# Fitting a nanobody to a Roadblock/LAMTOR2 surface

How can a binder cover a nonpolar patch that is bordered by charges? Burying hydrocarbon is generally favorable, but a charged group that loses its water needs a partner in return. This helix-and-strand site poses that problem on a Roadblock/LAMTOR2 domain-containing protein from unclassified candidate division Zixibacteria. None of these nanobodies has been made or assayed; structures and binding effects alike are computed.

Target sequence: MLAVKQDKKENKFQNALEYLGEYRGVKGAVIFDIEGLVVGYLSRDGFDAEIFSPLVLLMHDNINAIMKRLGEKPAQSIVVKNPDSWITVIRIGNLVLVVNADNKTDELLKVRIGQAVDMIETHLRDKYPLLVK

Starting nanobody: QVQLVESGGGLVQPGGSLRLSCAASGFPFSGYSMNWYRQVPGQGLEWVTSISSRGRTLYADSVKGRFTVSRDNPKSTVSLQMNSLKPEDTGVYYCMAFDEDYYFDKHWGQGTQVTVSS

Numbering runs sequentially along each chain rather than following an antibody scheme. Each mutant is compared with the parent, meaning the best design so far.

## The CDR2 and CDR3 binding loops

Binder F104, in CDR3, rests against target Q76, I90 and V117. Is the predicted effect of F to I at position 104 on affinity positive, negative, or null?

Essentially null, so the parent stays. I104 keeps only the contact with target Q76, which suggests that the ring's wider reach adds little.

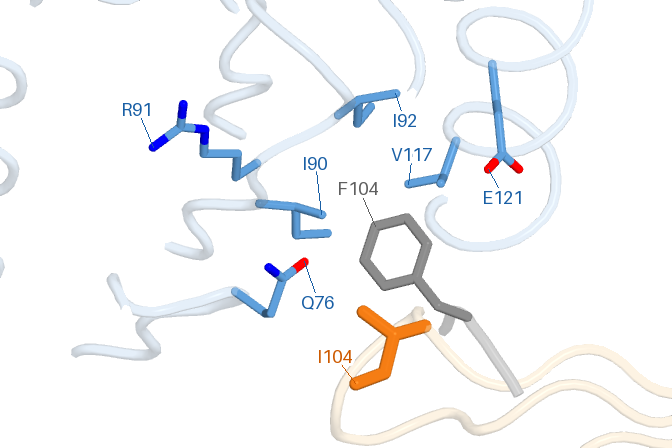
F to I at position 104, with the old side chain gray, the new one orange, and target residues including Q76, I90 and V117 blue. These views use one predicted model apiece and draw its polar contacts as dashes; the discussion ignores those that don't recur across predictions.

In CDR2, binder R56 forms a salt bridge with target D106 and leans on L108. Is the nanobody predicted to be a worse binder than the parent after R to Y at position 56?

Yes, it is expected to bind worse, and the edit is dropped. The mutant has no reliable modelled position, but tyrosine lacks a positive charge, so losing the salt bridge is a likely cause.

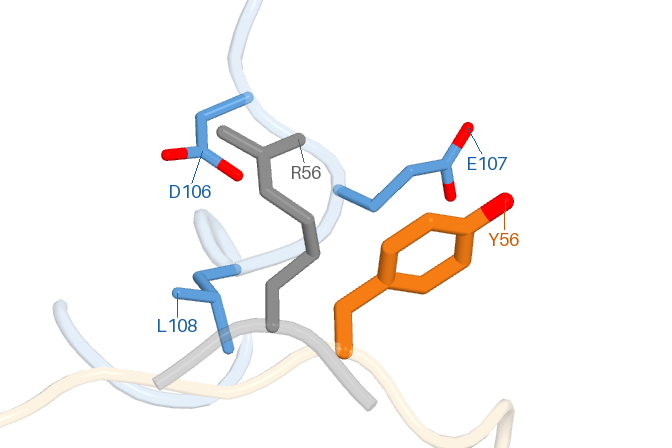
R to Y at position 56, beside target D106, E107 and L108.

Binder S50 hydrogen-bonds to target Q115, binder R54 lies against target E107, and binder Y103 covers target I90, I113 and G114. So if I introduce S to R at position 50, R to K at 54 and Y to L at 103, does predicted binding go down?

Yes, it drops sharply, and the parent stands. The new contacts are uncertain. Arginine may crowd the space that serine occupies, though any of the edits could be responsible.

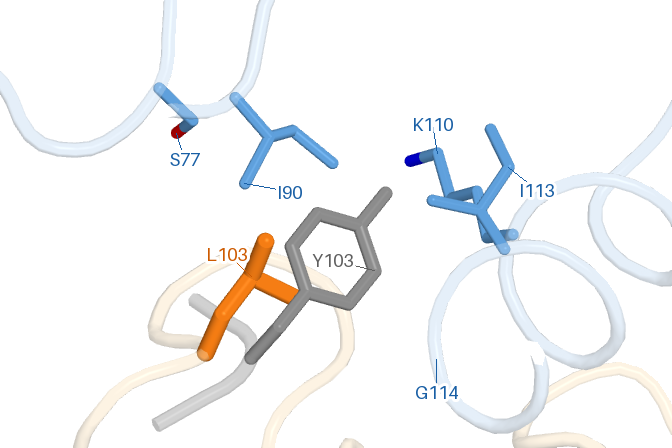
Y to L at position 103, overlaid on the parent's pose near target I90, I113 and G114.

## The patches around target L108 and G114

In CDR2, R54 meets target E107, T57 grazes target L108, and L58 nestles against target L108, V111 and R112. Is the computed effect of R to N at position 54, T to Y at 57 and L to W at 58 positive, negative, or null?

Negative, so none is kept. No dependable complex emerges; two neighboring aromatic side chains may be too bulky here.

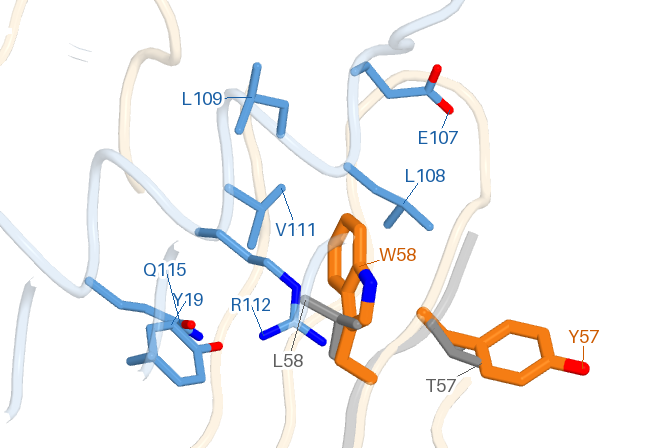
L to W at position 58 and T to Y at 57, overlaid on the parent's pose near target L108, V111 and R112.

Binder L58 sits on the target's L108 patch, while in CDR3, D101 pairs with target K110 and Y102 hydrogen-bonds to target Q76. Is modelled binding worse than the parent's after L to Q at position 58, D to Y at 101 and Y to S at 102?

Yes, it is worse, and the mutant is set aside. Its placement is unclear, but giving up both a nonpolar side chain and a charge pair is a plausible cost.

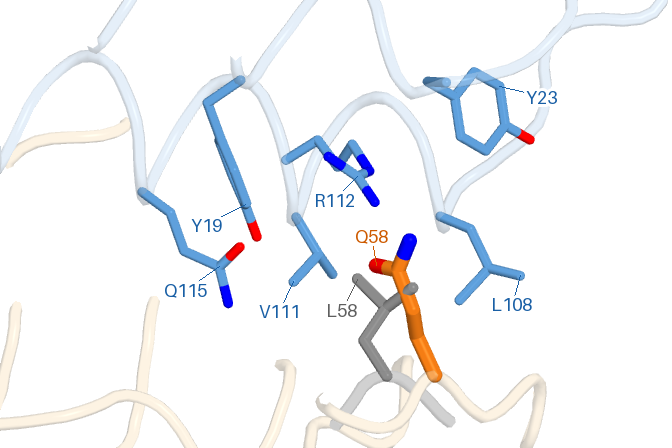
L to Q at position 58, with target L108, V111 and R112.

Binder L58 and Y103 cover the patches around target L108 and G114, and binder D101 offsets target K110. If I introduce L to T at position 58, D to N at 101 and Y to Q at 103, does predicted binding go down?

Yes, steeply, so the parent remains. There is no trustworthy structure to inspect. Asparagine resembles aspartate in shape but cannot form its salt bridge, and the other edits may weaken nonpolar packing.

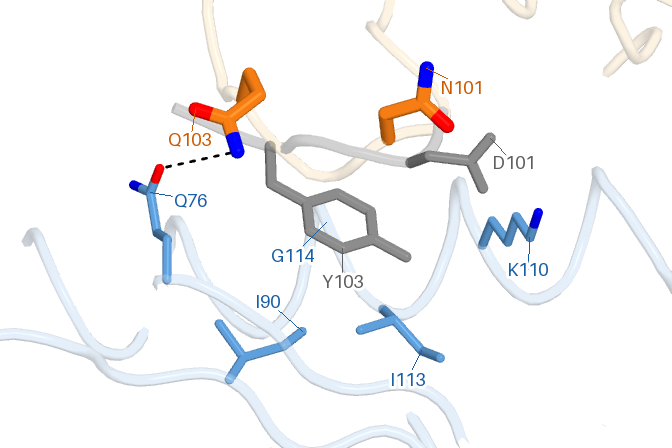
Y to Q at position 103 and D to N at 101, with target I90, K110 and I113.

In CDR3, F98 lies over target G114, E100 against target K110, and Y103 across target I90, I113 and G114. Is the predicted effect of F to W at position 98, E to Y at 100 and Y to V at 103 positive, negative, or null?

Strongly negative, and all are discarded. Redistributing so much bulk may spoil the loop's fit, although its contacts cannot be assigned.

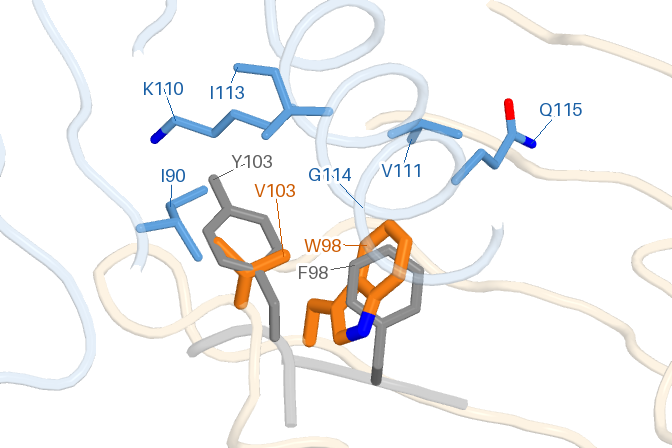
Y to V at position 103 and F to W at 98, with target I90, I113 and G114.

Binder S50 hydrogen-bonds to target Q115, and binder T57 and L58 adjoin target L108. Is the nanobody expected to bind worse than the parent after S to Q at position 50, T to W at 57 and L to F at 58?

Yes, predicted binding weakens, and the parent is retained. The bound arrangement is uncertain, but every replacement is larger, which suggests crowding.

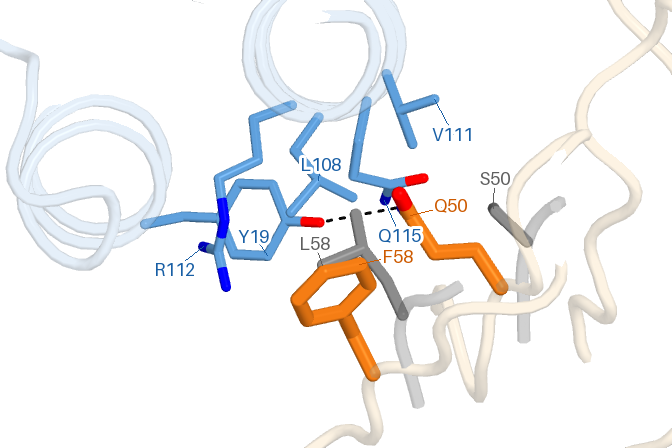
L to F at position 58 and S to Q at 50, with target L108, V111 and Q115.

## The target loops at Q76 and D106

Binder Y102 both rests on target Q76 and hydrogen-bonds to it. So if I introduce Y to N at position 102, does computed binding go down?

No, it goes up, and this mutant becomes the parent. N102 only brushes target Q76, so the contacts do not explain the gain. A smaller polar residue may let the loop settle more easily.

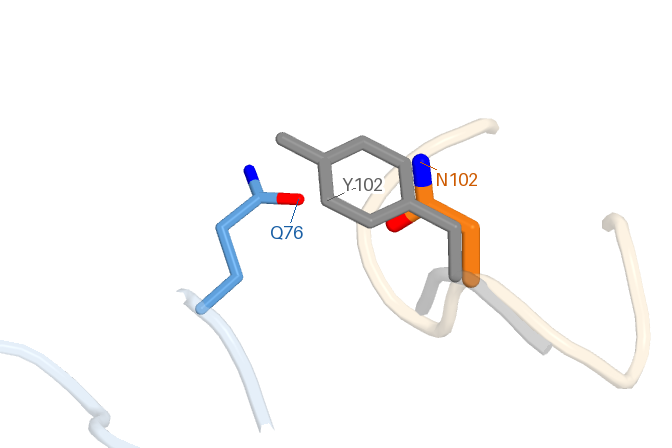
Y to N at position 102, beside target Q76.

Binder R56 still pairs with target D106 and touches L108. Is the predicted effect of R to K at position 56 positive, negative, or null?

About null, so arginine stays. Lysine preserves both interactions, suggesting that either positive side chain serves. Elsewhere, binder Y37 and S50 lose their hydrogen bonds to target D118 and Q115, and binder F98 replaces E100 against target K110, with no clear net cost.

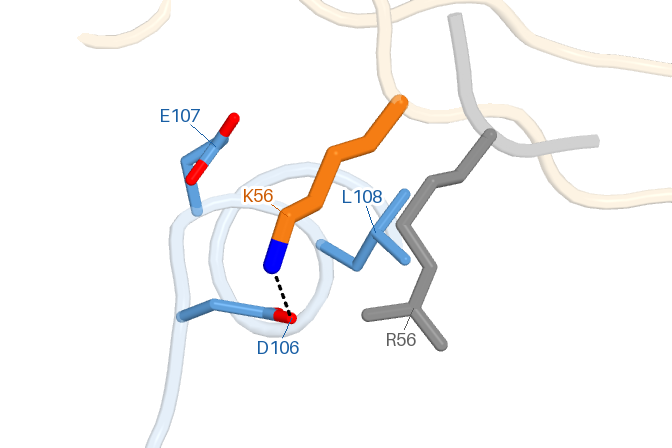
R to K at position 56, with target D106, E107 and L108.

## Along the target helix

Binder L58 now touches target L108 and R112, binder F98 meets target V111 and G114, and binder Y103 spans target I90, K110, I113 and G114. Is modelled binding worse than the parent's after L to E at position 58, F to W at 98 and Y to T at 103?

Yes, much worse, and nothing carries forward. The mutant cannot be placed reliably. One possible penalty is putting a carboxylate against the target's nonpolar L108.

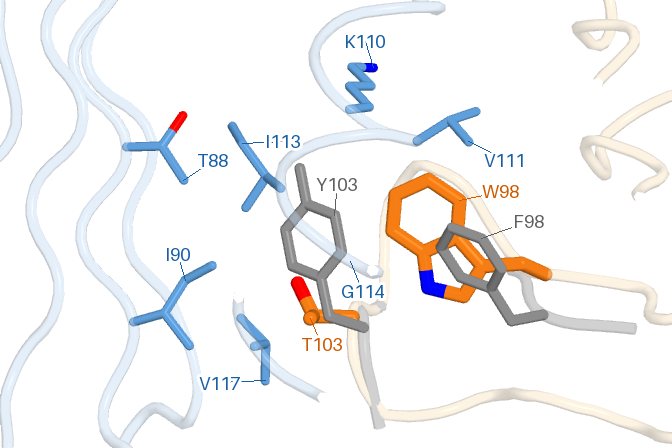
Y to T at position 103 and F to W at 98, with target I90, V111 and G114.

Binder R56 bridges to target D106, binder L58 contacts target L108 and R112, and binder E100 lies against target E107 and K110. If I introduce R to I at position 56, L to I at 58 and E to R at 100, does predicted binding go down?

Yes, it falls a long way, leaving the parent in place. The geometry is unresolved, but isoleucine cannot keep the salt bridge, and the new arginine may repel target K110.

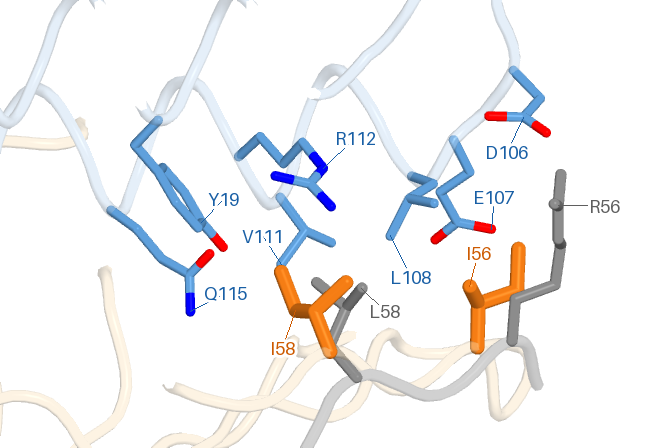
L to I at position 58 and R to I at 56, with target D106, L108 and R112.

Binder R54 leans on target E107, binder F98 on target V111 and G114, and binder F104 on target Q76, I90, V117 and E121. Is the computed effect of R to G at position 54, F to R at 98 and F to L at 104 positive, negative, or null?

Positive, and all three enter the parent. R98 lies on target G114, hydrogen-bonds to its backbone and forms a salt bridge with target D118. Binder L104 keeps target V117, while binder G54 scarcely reaches target E107. Binder N102 gains a hydrogen bond to target Q76, though binder S50 and L58 lose their links to target Q115 and R112, respectively. The new charge pair is a plausible source of the gain, but it is not tested alone.

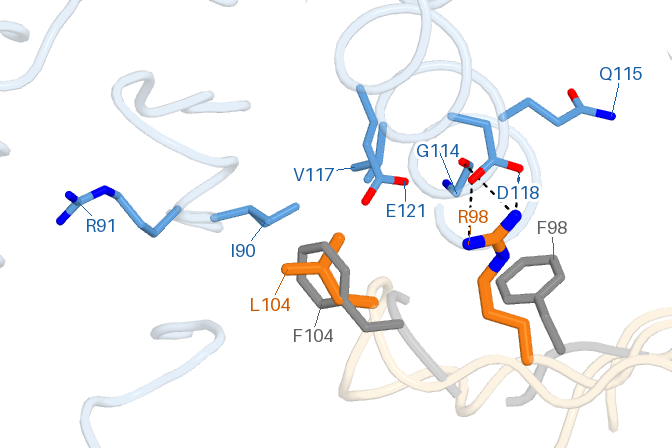
F to L at position 104 and F to R at 98, with target G114, V117 and D118.

Binder T57 and E100 skim target L108 and K110, respectively, while binder Y103 spreads over target I90, K110, I113, G114 and V117. Is the nanobody predicted to bind worse than the parent after T to A at position 57, E to D at 100 and Y to P at 103?

No, it is expected to bind better, and it becomes the parent. Binder P103 and L104 both sit on target I90 and V117, binder D100 settles against target K110, and binder A57 remains marginal. Proline covers less than tyrosine, but it restricts the backbone and may hold the loop in a suitable shape. The other edits may share the credit.

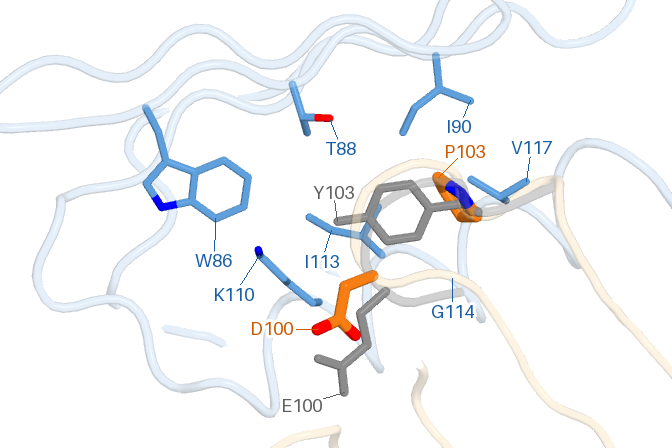
Y to P at position 103 and E to D at 100, with target I90, K110 and V117.

Binder S52 hydrogen-bonds to target E107, binder L58 touches target L108, and binder R98 engages target G114 and D118. So if I introduce S to R at position 52, L to V at 58 and R to S at 98, does predicted binding go down?

Yes, it drops heavily, and the parent is kept. No convincing complex is found. Serine cannot replace the salt bridge to target D118, and arginine may not fit at position 52.

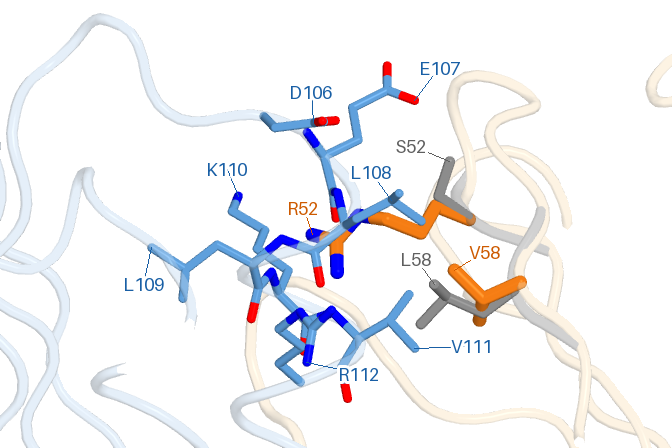
S to R at position 52 and L to V at 58, overlaid on the parent's pose near target E107 and L108.

## The interface as a whole

The best design carries G54, A57, R98, D100, N102, P103 and L104. It is predicted to bind far better than the starting nanobody, and its interface is modelled with confidence.

Final sequence: QVQLVESGGGLVQPGGSLRLSCAASGFPFSGYSMNWYRQVPGQGLEWVTSISSGGRALYADSVKGRFTVSRDNPKSTVSLQMNSLKPEDTGVYYCMARDDDNPLDKHWGQGTQVTVSS

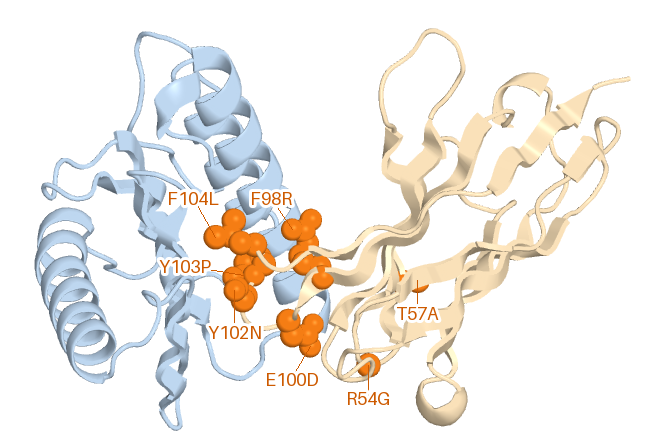
The final complex, with the target pale blue, the binder pale orange, and side chains that differ from the start as orange spheres.

What does this target want from a binder?

The predictions favor matched charges around compact nonpolar contacts. Binder position 56 suits arginine or lysine, facing target D106. Binder R98 and K106 meet target D118, with the lysine also reaching target E121, and binder D101 pairs with target K110.

For packing, the favored design places L58 on target L108, and P103 and L104 on target I90 and V117, so aromatic rings are not required there. Small polar side chains supply hydrogen bonds, from binder S52 to target E107 and from binder N102 to target Q76.

The predictions argue against removing the positive charge at binder position 56. They also disfavor adding bulk to CDR2, replacing L58, neutralizing D101 or R98, and putting L, Q, V or T at position 103, although these cautions rest on combined edits whose individual effects remain unknown.